Mutations in a minibinder designed against 5'-methylthioadenosine phosphorylase

An aspartate on a helix of the target, 5'-methylthioadenosine phosphorylase from Alphaproteobacteria, distinguished this site: it met the starting binder through a hydrogen bond, a salt bridge and packing against an aromatic ring. All structures and changes in binding described here were computed, and none was measured.

Target sequence: MKRLIFALAATLTTGTAAADGFVMGAGRWTCEQVLTIAAQAEGSEFEQLAGWLMGFWSHATFQRETRFIDIVEDVGGRGIFDATMGECQRAPGDTQLYIVSRSMIENTK

Starting 88-residue minibinder: QVIEDPDEAIDEVVEEFEEIVKHSNEAALYLLSQFLKQVRKQLSKKKNKKAKKKLKKRLKKIMKKHPNGHIPFSLIVALLSAFLDPNN

The predicted pose of the binder on its target:
């Protein structure tokens, strides 16, 4: 009885259901806002945008396979920034930055 | 091995690039990255500045000609810039 209850509780605590993430900072900004900030290319919001992107993609390299890491190293932080601006230009202006970034990461293979 | 005619070399690279784009559904960006590394290796830095510019332009056209959801256009442009920078 006690042994089975503890084993059941342990398996229940390891169960996973995928949940939506929680996005903070520049990732919540819209592509319209992001493109405006990028065009200024200076200031606090520009630094926050660049830092958010580099941080988000850095975390992804811990989650993905070696081929992903190789591509990210080849493209570089500046390349990822520029590519993200390009994708934001193609997206609806009210699309949030994290949606664009997640899509780019998923298709980096 | 060594291609003496720059235009013929460019045509060969464009043809191989297009085949990769048309046939790759998964890991397409990685395959293109590996291919572009080989192309950079074959190009001399100074002698091939004009060839790198011409090649980058033509490969961007191939990507526009074959749009798909598996290859983000802007990431390809970033790879082309990384490997075919005429100043490298």
């Amino acid at each position: 009885m006690k042994r089975l209850i503890f084993a059941l509780a342990a398996t229940l605590t390891t169960g996973t259901a995928a949940a939506d993430g929680f996005v903070m900072g520049a990732g919540r900004w819209t592509c319209e806002q992001v493109l405006t900030i990028a065009a200024q290319a200076e200031g606090s919001e520009f630094e926050q945008l660049a830092g958010w992107l580099m941080g988000f993609w850095s975390h992804a390299t811990f989650q993905r396979e070696t081929r992903f890491i190789d591509i990210v190293e080849d493209v570089g932080g500046r390349g990822i920034f520029d590519a993200t601006m390009g994708e934001c230009q193609r997206a609806p202006g009210d699309t949030q930055l994290y949606i664009v970034s997640r899509s780019m990461i998923e298709n980096t293979k | 091995q060594v291609i003496e005619d720059p235009d013929e070399a460019i045509d060969e690279v464009v043809e191989e690039f297009e085949e990769i784009v048309k046939h790759s559904n998964e890991a397409a960006l990685y395959l293109l990255s590996q291919f572009l590394k080989q192309v950079r290796k074959q190009l001399s830095k100074k002698k091939n500045k004009k060839a790198k510019k011409k090649l980058k332009k033509r490969l961007k056209k191939i990507m526009k000609k074959h749009p798909n959801g598996h290859i983000p256009f802007s990431l390809i442009v970033a790879l082309l810039s990384a490997f075919l920078d005429p100043n490298n």

The binder's second helix lay against target R67, I71, T108, K109 and the aspartate, D74. Its fourth helix also reached D74 and extended over target V75, G79, A83, G86, E87, M104 and N107. Each mutant was made from the best design so far, initially the starting design, and compared with it. Mutated positions always refer to the binder.

The first mutant changed F to R at position 83, in the fourth helix, where the phenylalanine rested against target D74. The predicted effect on binding was unfavorable. No reliable bound arrangement emerged, so although arginine can pair with aspartate, there was no evidence that it did. A charged group may have suited this spot less well than a nonpolar one.

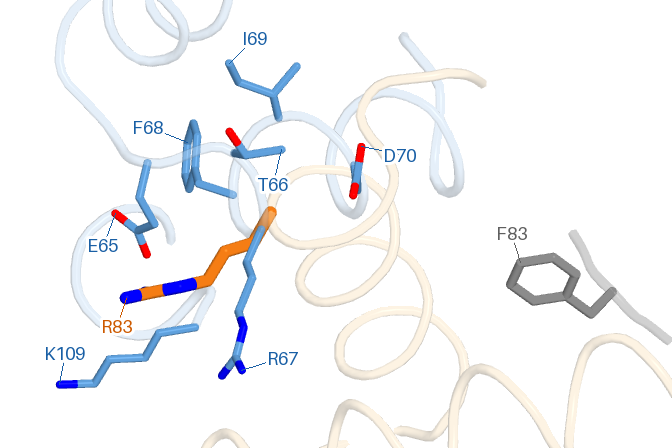
F to R at position 83, overlaid on the earlier pose near target R67, F68 and D70, with the old side chain gray, the new one orange and target residues blue. Throughout, dashed lines are the polar contacts of just the one model drawn; the description keeps to bonds found in a majority of the models.

Binder K37, in the second helix, formed the salt bridge with target D74. Introducing K to Y at position 37 decreased the predicted affinity. The mutant could not be placed with confidence, plausibly because tyrosine lacks the positive charge that complemented the aspartate.

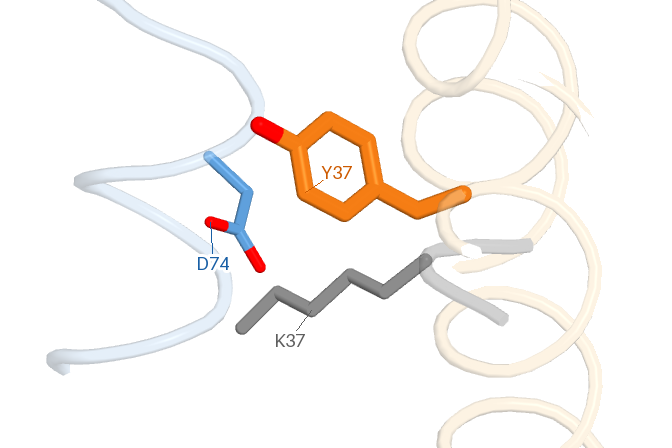
K to Y at position 37, overlaid on the earlier pose beside target D74.

Next came L to M at position 79, a fourth-helix leucine lying against target V75. It was predicted to hurt binding, and the docking was uncertain. Methionine is also hydrophobic, so leucine's branched shape may have mattered as well as its nonpolar character.

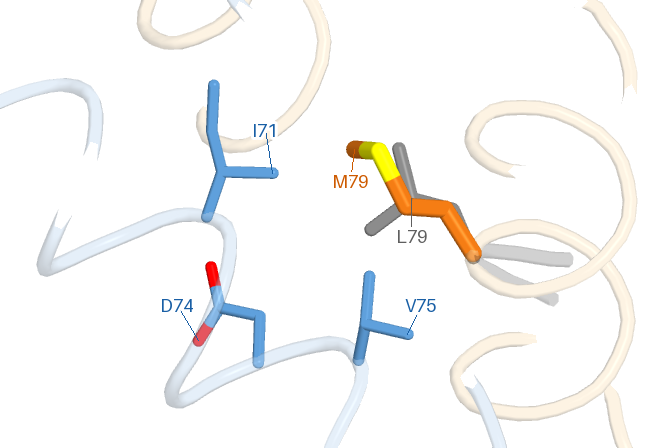
L to M at position 79, overlaid on the earlier pose near target I71, D74 and V75.

L to F at position 29 altered a second-helix residue that nestled against target I71 and T108 and shared a backbone hydrogen bond with target K109. The computed effect on binding was unfavorable. No dependable contacts could be assigned, but the rigid ring may have been too bulky for the space.

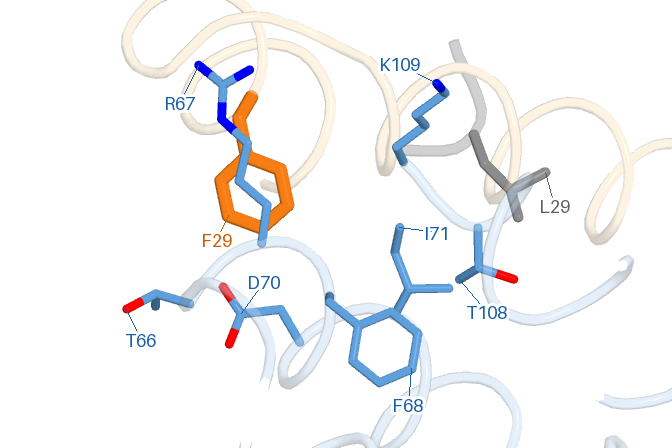
L to F at position 29, overlaid on the earlier pose near target I71, T108 and K109.

A double mutant combined F to A at position 73, which grazed target E87, with L to N at position 79, which contacted target V75. Introducing the pair lowered the modelled affinity and left the binder's placement unresolved. A polar amide would be a poor partner for valine, although this mutant did not separate the two mutations.

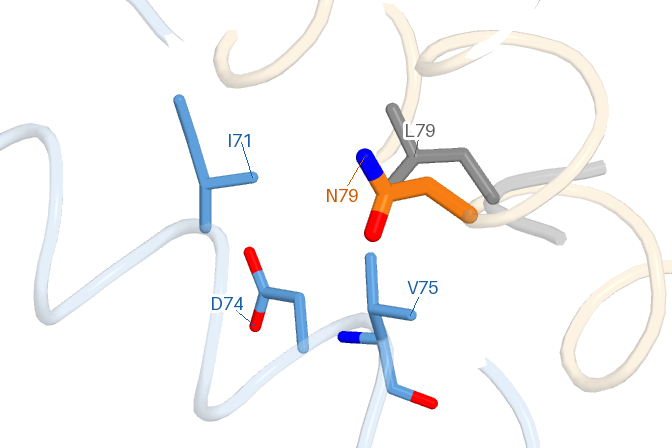
L to N at position 79, overlaid on the earlier pose near target I71, D74 and V75.

Another mutant carried L to Q at position 75, where the fourth-helix leucine touched target A83 and M104. It was expected to weaken binding. The complex was poorly defined, perhaps because glutamine brought a polar group to nonpolar side chains that could not satisfy its hydrogen bonding.

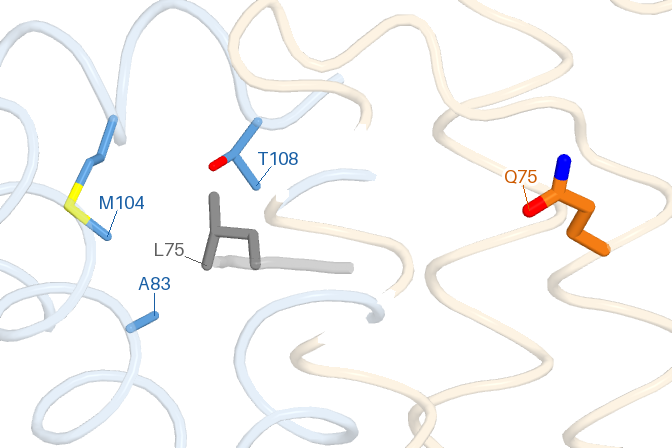
L to Q at position 75, overlaid on the earlier pose near target A83, M104 and T108.

L to F at position 29 was then paired with L to M at position 75, replacing the leucine at target I71, T108 and K109 and the leucine at target A83 and M104. The predicted effect was unfavorable, with no trustworthy bound structure. The phenylalanine had already fared poorly alone, so the methionine's contribution remained unknown.

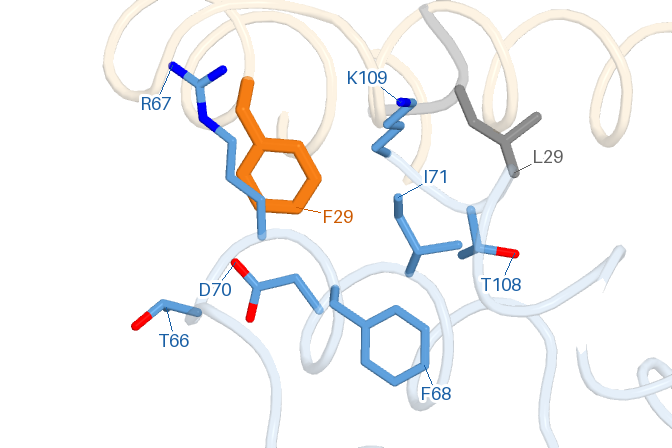
L to F at position 29 in the double mutant, overlaid on the earlier pose near target I71, T108 and K109.

Introducing L to Y at position 75, again replacing the leucine against target A83 and M104, decreased the computed affinity. The new contacts could not be established. Tyrosine's size or its hydroxyl may have been hard to accommodate on this nonpolar patch.

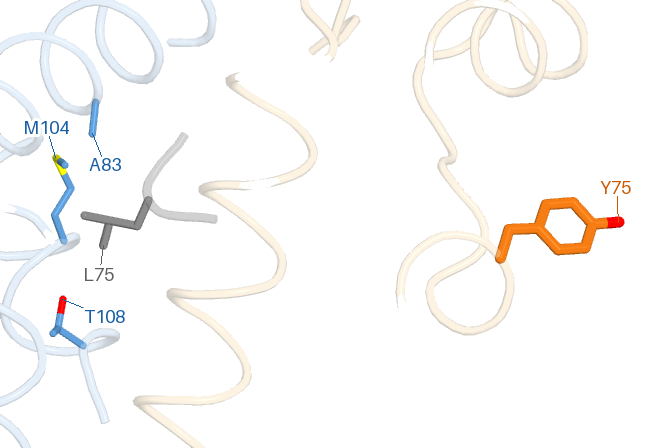
L to Y at position 75, overlaid on the earlier pose near target A83, M104 and T108.

The next mutation, F to L at position 83, replaced the ring resting on target D74. It was predicted to help binding, and this mutant became the best design so far. The leucine only brushed D74, while binder Y30 gained packing against target D70 and binder K37 against target D74. A smaller side chain that stayed nonpolar, unlike arginine, may have let the second helix settle closer.

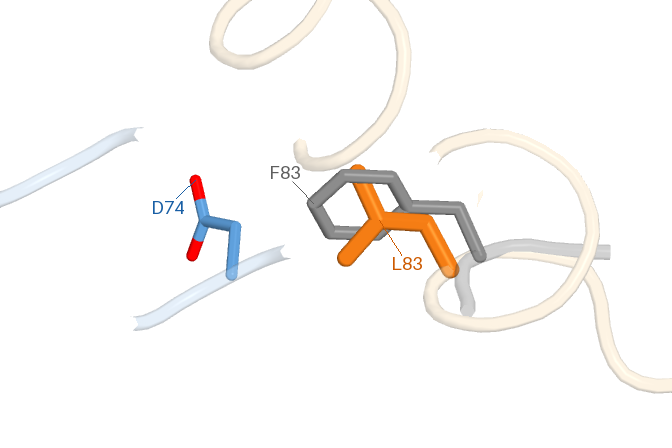
F to L at position 83, beside target D74.

With binder L83 carried forward, H to A at position 70 was combined with L to N at position 79. The fourth-helix histidine had skimmed target N107, and the leucine lay against target D74 and V75. The modelled effect on binding was strongly unfavorable, and no convincing complex was obtained. Loss of nonpolar cover over the valine was a plausible cause, though the histidine might also have mattered.

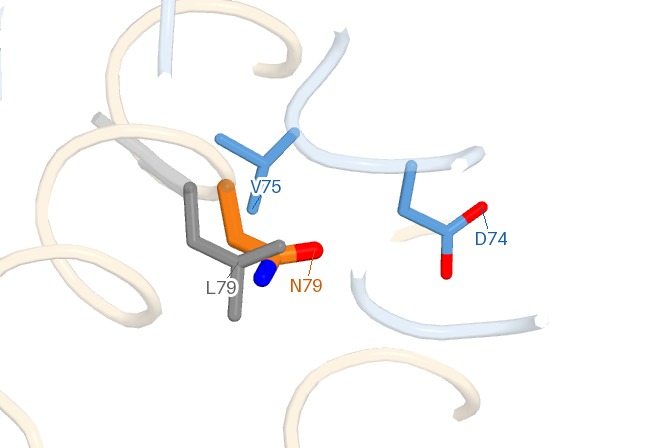
L to N at position 79, overlaid on the earlier pose beside target D74 and V75.

S to L at position 33 and S to Q at position 74 were made together. Binder S33 had hydrogen-bonded to target D74, while binder S74, in the fourth helix, touched target A83, G86 and E87 and hydrogen-bonded to target E87 and R90. Introducing both greatly decreased the predicted affinity and left the docking in doubt. Leucine's side chain cannot replace a hydrogen bond to aspartate, which offered one explanation, but neither mutation was isolated.

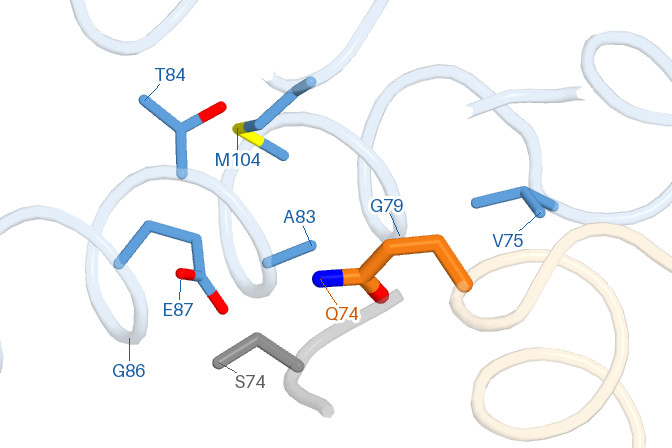
S to Q at position 74, overlaid on the earlier pose near target A83, G86 and E87.

Next was P to I at position 72, where a proline early in the fourth helix leaned on target N107. It was predicted to help binding greatly and was carried forward. Isoleucine kept that contact. Binder N25 gained a hydrogen bond to the backbone of target N107 and packing against target T108, and binder E26 formed a salt bridge with target R64. Binder L29 lost its backbone bond to target K109, and binder L75 its packing against target A83. Replacing the constrained proline may have allowed both helices to seat differently.

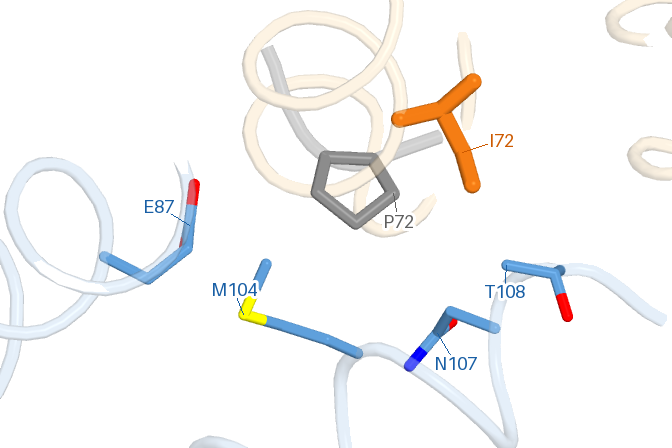
P to I at position 72, near target E87, M104, N107 and T108.

V to F at position 13, a first-helix residue without stable target contact, accompanied S to Q at position 74, where serine touched target A83 and E87 and hydrogen-bonded to the latter. The computed effect on binding was favorable, and both mutations were kept. Glutamine lay across target A83, G86 and E87 without that hydrogen bond, and binder H70 gained one to target R90. Binder K37 and L83 no longer packed against target D74. The longer glutamine may have covered the target helix better, but the gain could not be assigned to either mutation. Its acceptance here cast suspicion on the earlier S to L at position 33.

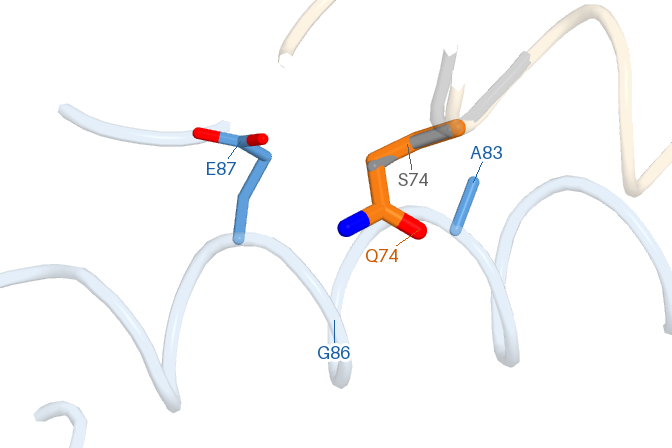
S to Q at position 74, against target A83, G86 and E87.

Introducing I to L at position 72, where isoleucine contacted target N107, left the predicted affinity about unchanged, so isoleucine stayed. Leucine scarcely reached N107. Binder N68 lost its contacts with that residue, and binder I71 its packing against target E87. In exchange, binder N25 hydrogen-bonded to the backbone of target K109, and binder L75 settled against target W57 and M104. The gains and losses may have cancelled.

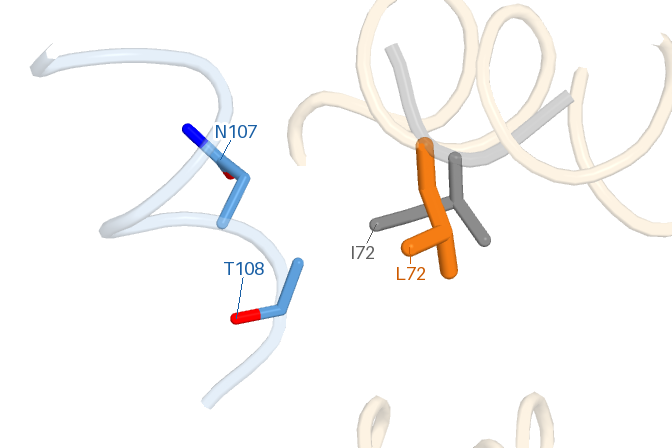
I to L at position 72, near target N107 and T108.

Another pairing joined E to D at position 26 with L to Y at position 75. The second-helix glutamate had a salt bridge to target R64, packing against target R67 and F68, and a backbone hydrogen bond to target T108. The leucine lightly touched target W57, V75, I80, A83, M104 and T108. The pair was predicted to hurt binding severely and gave no reliable placement. The shorter aspartate might have fallen short of R64, but tyrosine had been unfavorable alone and could also explain the result.

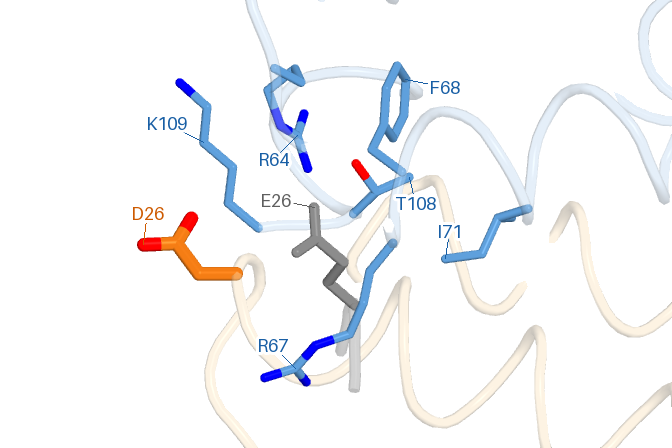
E to D at position 26, overlaid on the earlier pose near target R64, R67, F68 and T108.

L to N at position 79 was then made by itself, removing the leucine against target D74 and V75. Its predicted effect on binding was strongly unfavorable, and the bound arrangement was uncertain. This supported a need for nonpolar packing over the valine and suggested that asparagine could account for both earlier double mutants containing it.

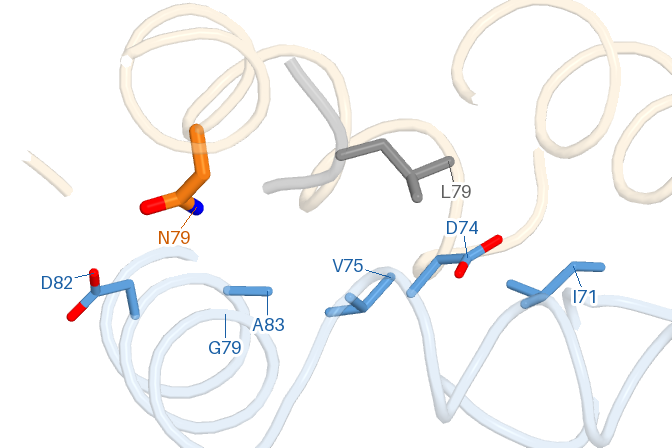
L to N at position 79, overlaid on the earlier pose near target D74, V75 and G79.

Binder N25, in the second helix, hydrogen-bonded to the backbone of target N107 and touched target T108. Introducing N to V at position 25 left the modelled affinity essentially unchanged, and the mutation was not kept. Valine retained the packing but lost the hydrogen bond. Compensation may have come from binder E26, which gained hydrogen bonds to target T66 and the backbone of target R67, and from binder L75, which packed against target W57.

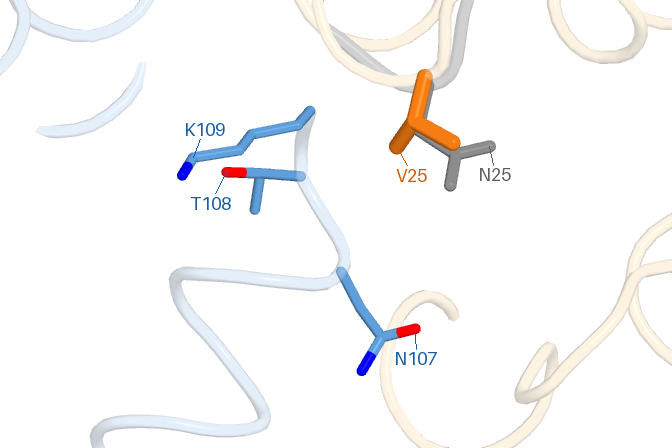
N to V at position 25, near target N107, T108 and K109.

E to L at position 26 was combined with Y to A at position 30, both in the second helix. The glutamate had engaged target R64, R67, F68 and T108, and the tyrosine had covered target R67, D70 and I71. The pair was expected to weaken binding greatly, and no well-defined complex resulted. Removing a salt bridge and a broad aromatic surface together probably undermined this helix's hold, though their shares were unknown.

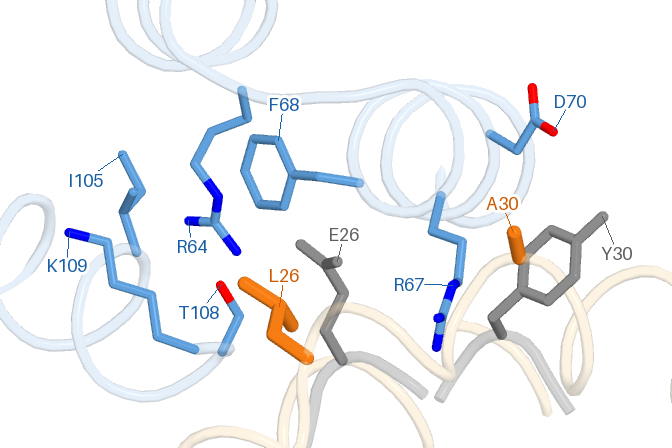
E to L at position 26 and Y to A at position 30, overlaid on the earlier pose near target R64, R67, F68 and D70.

The best design overall carried V to F at position 13, P to I at position 72, S to Q at position 74 and F to L at position 83. It was predicted to bind far better than the starting design, with a confidently modelled interface.

Final sequence: QVIEDPDEAIDEFVEEFEEIVKHSNEAALYLLSQFLKQVRKQLSKKKNKKAKKKLKKRLKKIMKKHPNGHIIFQLIVALLSALLDPNN

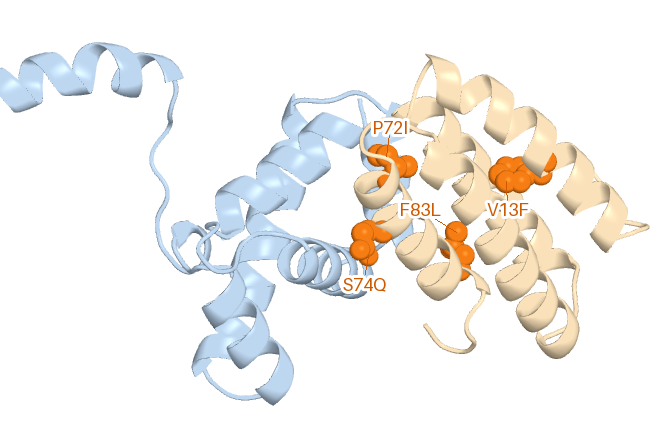
The whole final complex, with the target pale blue, the binder pale orange and side chains that differ from the start as orange spheres.

On the binder's second helix, the predictions favored complementary charges around a nonpolar center: glutamate at position 26 for target R64, serine at 33 and lysine at 37 for target D74, and leucine at 29 and tyrosine at 30 over target I71. Positions 26, 30 and 33 were changed only in double mutants, so their individual importance was less certain. Position 25 accepted asparagine or valine against target T108.

On the fourth helix, the predictions favored leucine at positions 75, 79 and 83, with position 79 covering target V75, and isoleucine or leucine over proline at position 72, beside target N107. Glutamine at position 74 was accommodated along target A83 to E87, and histidine at 70 supplied a hydrogen bond to target R90. The predictions argued against phenylalanine at position 29, tyrosine in place of the charge at 37, glutamine or tyrosine at 75, methionine or especially asparagine at 79, and arginine at 83.